A Minibinder for the Dehydratase FabA

The target is 3-hydroxyacyl-[acyl-carrier-protein] dehydratase FabA from Rhodobacterales: MPDFPRRFDRDALLACARGELFGPGNAQLPADPMLMMDRITDISADGGAYGKGHVVAELDIRPDLWFFPPHFPGNPVMPGCLMLDGLWQLTGFNLGWRGWTGQGFALGAGQIKLTGMVRPDRRLVRYFVDFTKIIDRRLKMGVADGRLEADGETVCEVKDMRVGLAAAQDAGRGG

The starting binder is a 73-residue minibinder: DKDIRELIEKLIKFLRKLIKEADPDTKEIYEDLLQLLKIAKKNGGKLNYGILRFVARMLRALSPDFEIKFSFN

A model of the two together, with the target as the first chain:
Amino acid sequence: MPDFPRRFDRDALLACARGELFGPGNAQLPADPMLMMDRITDISADGGAYGKGHVVAELDIRPDLWFFPPHFPGNPVMPGCLMLDGLWQLTGFNLGWRGWTGQGFALGAGQIKLTGMVRPDRRLVRYFVDFTKIIDRRLKMGVADGRLEADGETVCEVKDMRVGLAAAQDAGRGG
Amino acid sequence: DKDIRELIEKLIKFLRKLIKEADPDTKEIYEDLLQLLKIAKKNGGKLNYGILRFVARMLRALSPDFEIKFSFN
């Protein structure tokens, strides 16, 4: 029986971008147009492939998404760097969703495999994030594996994504 | 505007160095970032700053040698 919301629609994600979901100084998703998903369909602290938490999210594919015309003219394809960032966005979201404080920062990624294309004739991208390690100490950090499917076909896999939370005090102090 | 253009040129130069030595999948990530910077170079406004901030964040996460700092606060 869940104690927290396990689903978030687009309005909730936009509220997170404004700092209104988890509160000022805490994890924020980027605002449009850098927000890389339309909804979160499931999230947990103890589910996923490793029992250490997970996120599943979706992006509806449309020809008018901002990255298709310029990447590339006459040959539109979703950039792999945005696939990776979408996975990082969700990894950070899970850490904030756990109730931990501080802004999310991508700290790195291990092996990246780009195995397929997302062109405008696709219908749906699904993101899968599965945490492999949680550090719940003075430093809050998650290590996760990620995957994207386009209409059921795997197009991106990333191992050992690392995202941490930095206290608002530490994030703002360096100026 | 001139300072932003200079920053974009520095990031492009840094990315070209990374691309020369990257494995195929990482090279594709860096090439995508390079293309986004070219878009930002031609555009103005909020999309330009959004792309620039994104590229800097990606490079900081993926490259231990990245030292370019930029704040949009």

The site on the target comprises a helical stretch from Gly80 to Gln89, strand residues between Ala106 and Leu114, and loops bearing Pro33, Met34, Trp66, Pro70, His71, Phe72 and Pro79. The binder meets it with its second and third helices. All structures and binding effects described here are computed, not measured. Each design makes one or more swaps in the template, the best binder so far.

Design 1. Ile39 to Lys is predicted to bind far more weakly than the template. The isoleucine, on helix 2, rests against target Pro70, whereas the variant has no reliable docked structure. A charged side chain is probably a poor partner for the nonpolar proline ring.

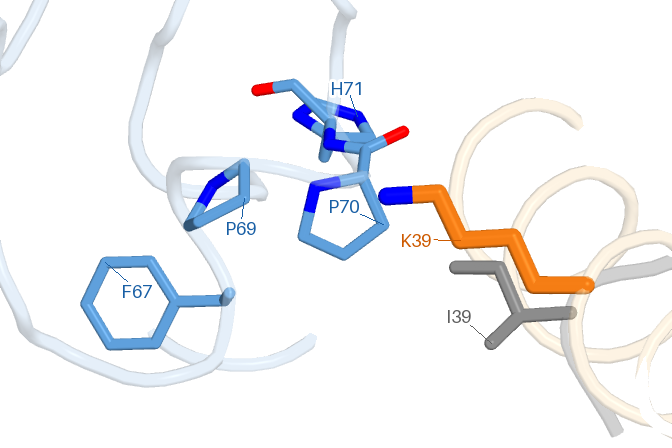
Ile39 to Lys, laid onto the template's pose near target Pro70 and His71, with the old side chain gray, the new one orange and target residues blue. Throughout, dashed lines are the polar contacts of just the one model drawn; a bond that most other predictions lack is treated as absent in the text.

Design 2. Ile29 to Trp, Asp32 to Thr, Leu36 to Met and Leu62 to Trp together have a strongly unfavorable predicted effect. In the template, Ile29 lies against target Gly80, Cys81, Ile112 and Leu114, and Asp32 hydrogen-bonds to the target's His71 and backbone. Leu36 and Leu62 meet target Trp66 and Trp88, respectively. The variant cannot be placed with confidence, and no single swap can be blamed.

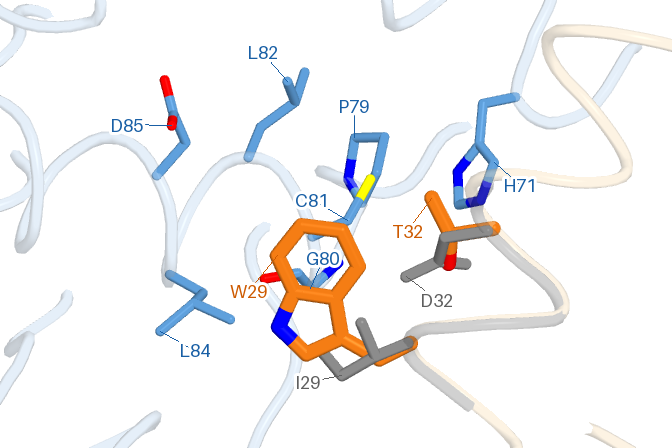
Ile29 to Trp and Asp32 to Thr, laid onto the template's pose near target His71, Gly80 and Cys81.

Design 3. The Leu62 to Met variant is modelled as a worse binder than the template. The leucine, on helix 3, nestles against target Leu84 and Trp88, but the variant's position is uncertain. Methionine is also hydrophobic, so leucine's branched shape may matter.

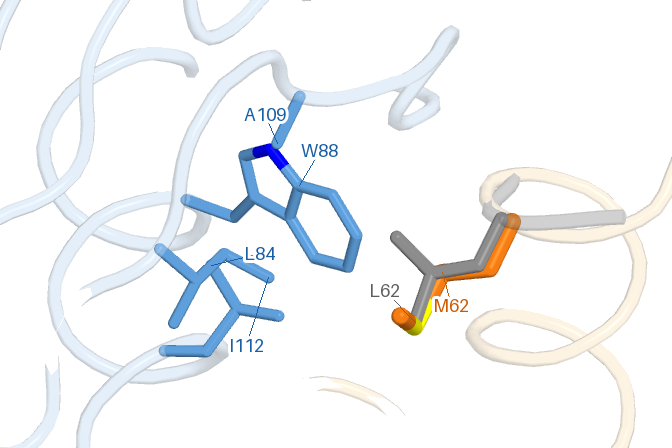
Leu62 to Met beside target Leu84 and Trp88.

Design 4. With Leu62 to Ala, predicted binding deteriorates sharply. Again no dependable pose emerges. A methyl group presumably cannot reach target Leu84 and Trp88 as leucine does, so size seems to count as well as shape.

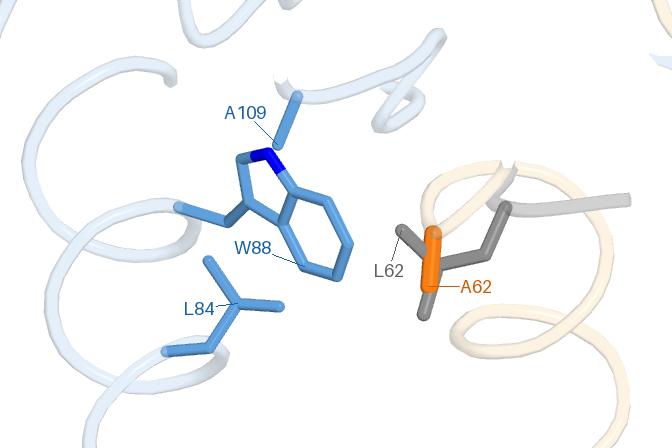
Leu62 to Ala beside target Leu84 and Trp88.

Design 5. Ile39 to Phe gives stronger predicted binding than the template. Target Pro70 remains the partner, and binder Asp32 now fits more closely against target His71. Aromatic faces stack well on proline rings, which may explain why phenylalanine suits this position and lysine does not. This design becomes the template.

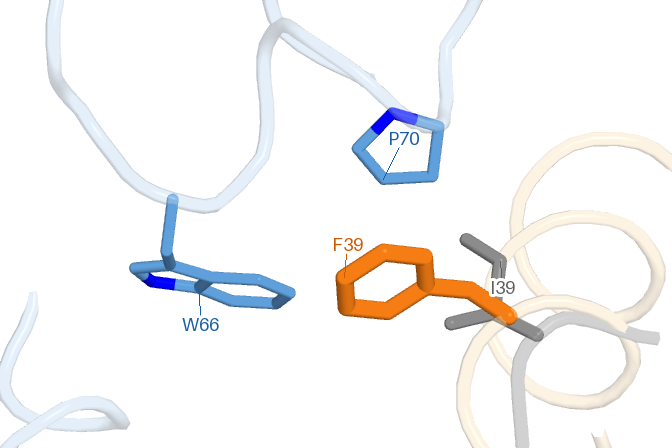
Ile39 to Phe with target Trp66 and Pro70.

Design 6. The computed effect of Asp32 to Tyr is highly unfavorable. The aspartate, on helix 2, accepts hydrogen bonds from target His71 and the backbone of Gly80 and Cys81, at the start of a target helix where a negative charge is typically welcome. The variant docks in no convincing way, probably because a bulky phenol cannot reproduce this arrangement.

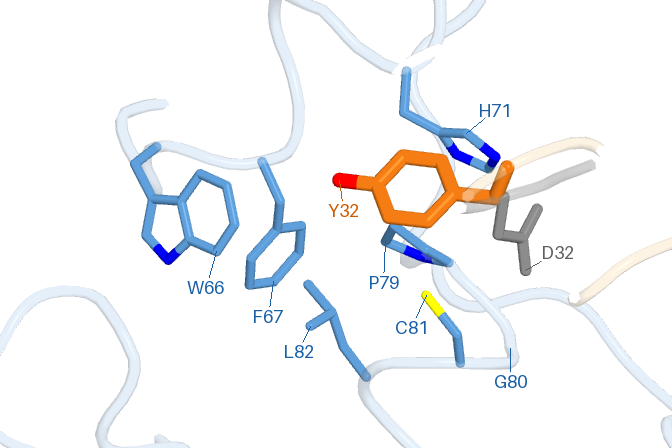
Asp32 to Tyr near target His71, Gly80 and Cys81.

Design 7. The Gln35 to Thr variant is expected to be a better binder than the template. On helix 2, glutamine touches target His71 and Phe72, while threonine touches only His71. Binder Met58 gains contact with target Asp85. The shorter side chain may sit more easily against the loop, though the contacts offer no clear explanation. Thr35 is carried forward.

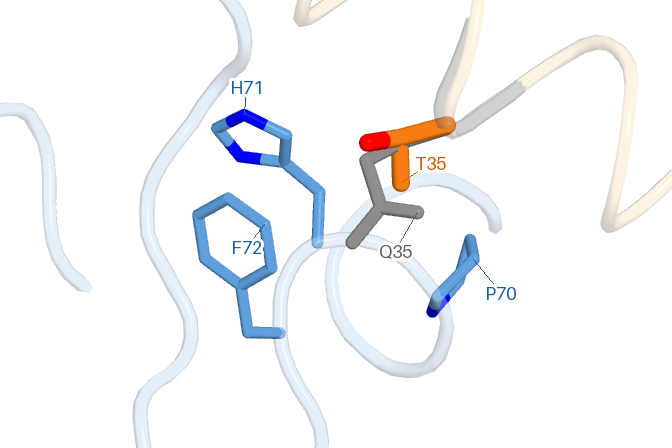
Gln35 to Thr beside target Pro70, His71 and Phe72.

Design 8. With Leu33 to His, modelled binding falls steeply. Both side chains reach from helix 2 to target Cys81, but binder Met58 loses its contact with target Asp85. Burying a polar ring in place of leucine is a plausible cost.

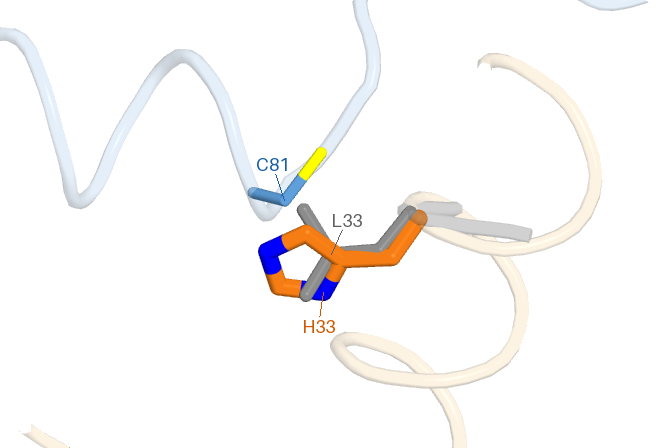
Leu33 to His next to target Cys81.

Design 9. Phe54 to Val is predicted to bind more strongly than the template. On helix 3, phenylalanine contacts target Met34, Cys81, Leu82 and Asp85, of which valine keeps Met34 and Asp85. Binder Arg57 now reaches target Trp88 and Ala106, while binder Leu62 leaves target Leu84. Removing a rigid ring may let the helix settle more comfortably. This design becomes the template.

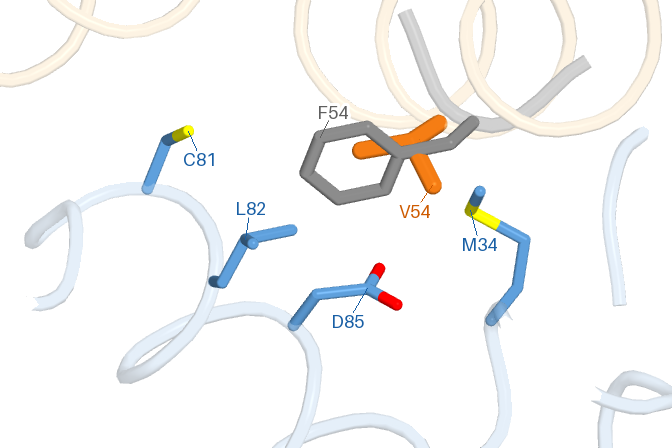
Phe54 to Val among target Met34, Cys81, Leu82 and Asp85.

Design 10. Asp25 to Glu, Leu33 to Ile, Phe39 to Leu and Ala61 to Ser are, in combination, computed to be very unfavorable. The original residues meet the target at Ile112, Cys81, Pro70 and the Trp88, Ala106 and Leu107 patch, respectively. The variant has no trustworthy pose. Each swap looks mild, and their individual costs cannot be separated.

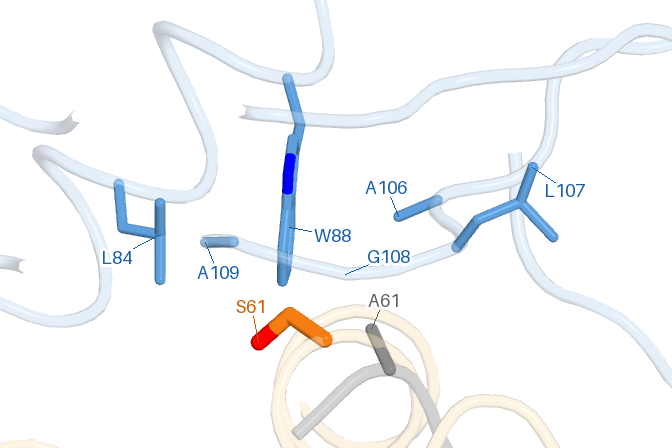
Ala61 to Ser, laid onto the template's pose near target Trp88, Ala106 and Leu107.

Design 11. The Gly50 to Met variant is a worse predicted binder than the template. Glycine, on helix 3, only grazes target Met34, whereas methionine spreads over the target's Asp32, Pro33 and Met34. However, binder Val54, Arg57 and Met58 lose contact with target Asp85, Trp88 and Leu84, respectively. In this setting, the added bulk seems to unseat the rest of the helix.

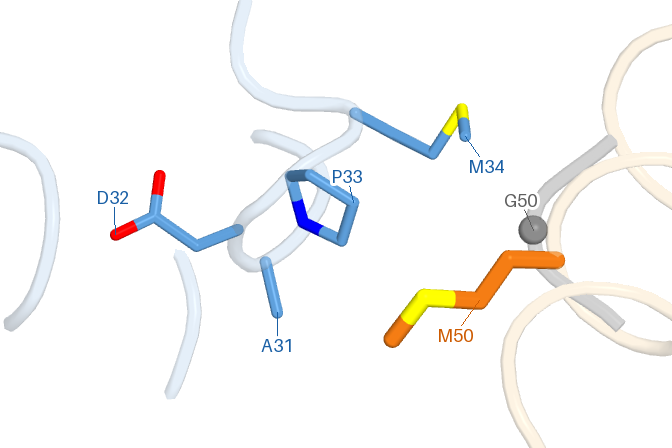
Gly50 to Met by target Ala31, Asp32, Pro33 and Met34.

Design 12. With Val54 to Met, predicted binding holds about steady. Methionine keeps target Met34 and Asp85 and adds Leu82, and binder Leu36 and Ile51 gain contacts. Binder Thr35 leaves target Phe72, however, and Arg57 leaves target Trp88 and Ala106. The gains and losses apparently cancel, so the template keeps valine.

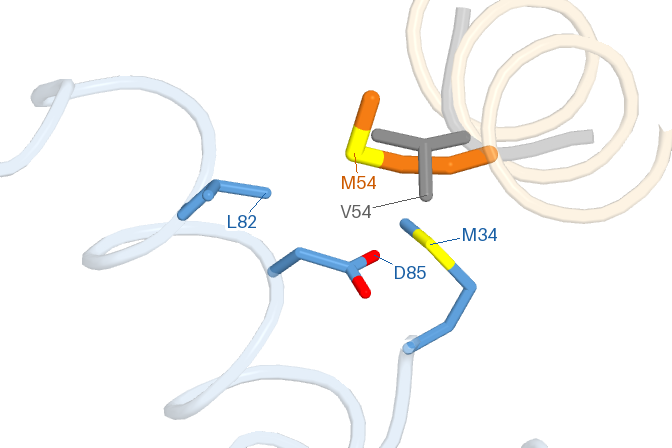
Val54 to Met with target Met34, Leu82 and Asp85.

Design 13. Leu33 to His, now in the Val54 template, is modelled as binding far more weakly. Histidine still touches target Cys81, but binder Thr35 loses target Phe72, and binder Met58 loses target Cys81 and Leu84. The repeated result suggests that this position needs nonpolar packing.

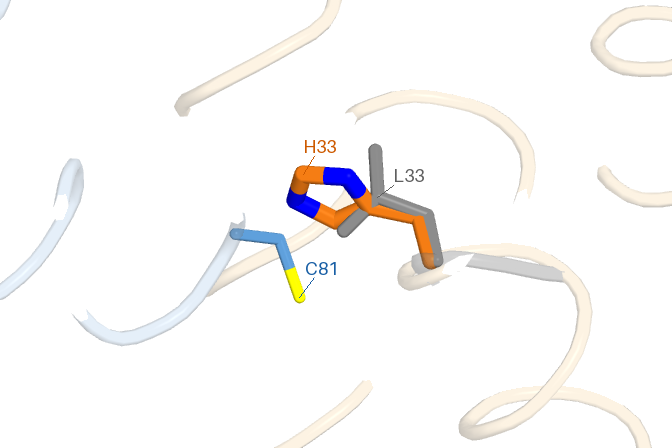
Leu33 to His alongside target Cys81.

Design 14. Glu28 to Thr, Gly50 to Met, Val54 to Met and Met58 to Gln jointly have a favorable predicted effect. Thr28 keeps the contact with target Leu114, Met50 covers the target loop from Ala31 to Met34, and Met54 trades target Asp85 for Leu82. Gln58 gives up target Leu84 and Asp85 but stays against Trp88 and hydrogen-bonds to the Cys81 backbone. Binder Asp25 gains a hydrogen bond to the backbone of target Leu114. Neither methionine helps alone, so Thr28, Gln58 or the combination presumably makes the difference. All four swaps enter the template.

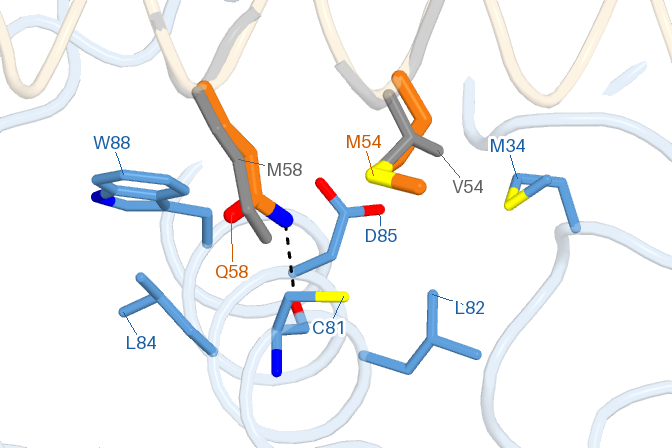
Met58 to Gln and Val54 to Met near target Met34, Cys81, Leu82 and Trp88.

Design 15. The variant combining Ile29 to Met, Asp32 to Asn, Arg57 to Gln and Gln58 to Asn is expected to be a much worse binder than the template. Met29 adds contact with target Leu114, and Asn32 preserves the hydrogen bonds without the charge. Gln57 forfeits the salt bridge to target Asp85, and Asn58 bonds to that aspartate instead of the Cys81 backbone. Binder Asp25 also loses its backbone bond. The lost charges are plausible causes, but neither is tested alone.

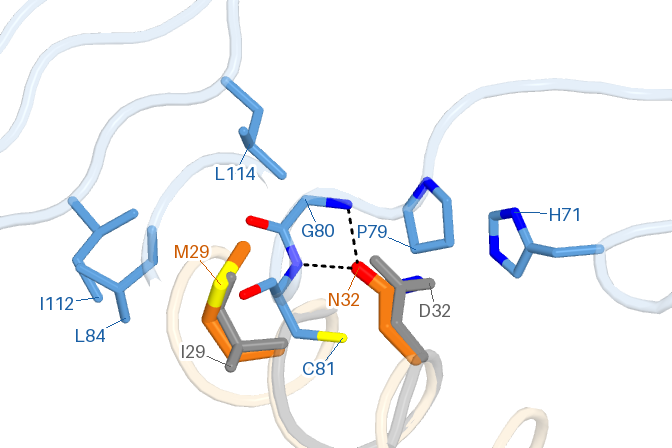
Asp32 to Asn and Ile29 to Met near target His71, Gly80, Cys81 and Ile112.

Design 16. With Asp32 to Phe, computed binding deteriorates greatly. The ring lies against target His71, Pro79, Gly80, Cys81 and Leu114, but the aspartate's hydrogen bonds vanish, as does the bond from binder Asp25 to the target backbone. As with tyrosine, aromatic bulk seems no substitute for a small hydrogen-bond acceptor.

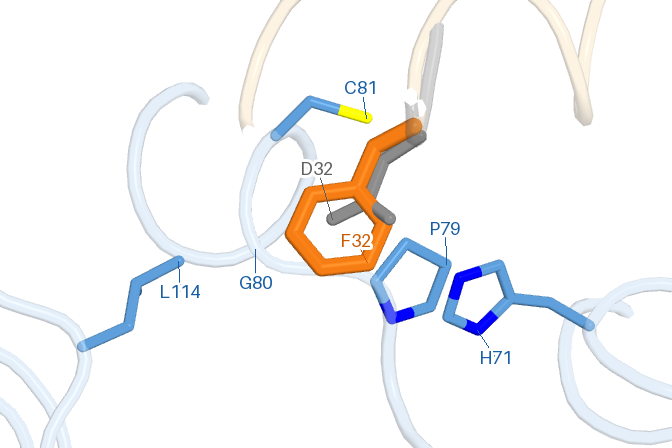
Asp32 to Phe among target His71, Pro79, Gly80, Cys81 and Leu114.

Design 14 is the best overall, with a confidently modelled interface and predicted binding far stronger than that of the starting binder. Its sequence is: DKDIRELIEKLIKFLRKLIKEADPDTKTIYEDLLTLLKFAKKNGGKLNYMILRMVARQLRALSPDFEIKFSFN

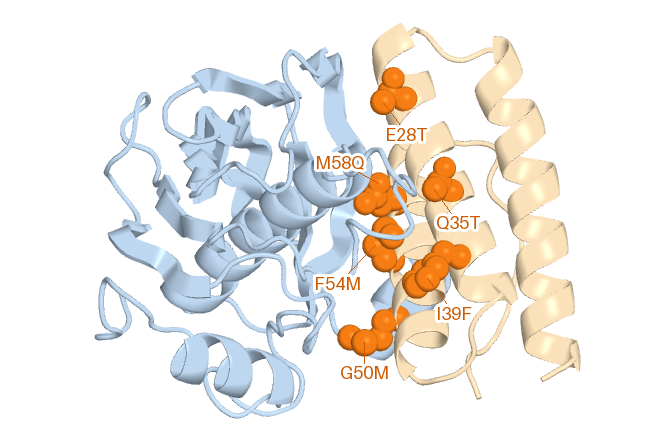
The final complex, with the target pale blue, the binder pale orange and side chains that differ from the start as orange spheres.

The predictions favor a binder with a small polar anchor amid well-fitted nonpolar side chains. On helix 2, they favor aspartate at 32 for target His71 and the Gly80 and Cys81 backbone, leucine at 33 against Cys81, threonine at 35 beside His71, and phenylalanine at 39 on Pro70. On helix 3, they favor leucine at 62 against target Trp88, and valine or methionine over phenylalanine at 54. Met50 on the target's Met34 loop and Gln58 at its Cys81 backbone are supported only in combination with Thr28 and Met54. Binder Asp25, Ile29, Leu36, Ala61 and Arg57, which forms the salt bridge to target Asp85, also carry the modelled interface, though none is tested singly. The predictions argue against aromatic rings at 32, histidine at 33, lysine at 39, methionine or alanine at 62, and methionine at 50 on its own.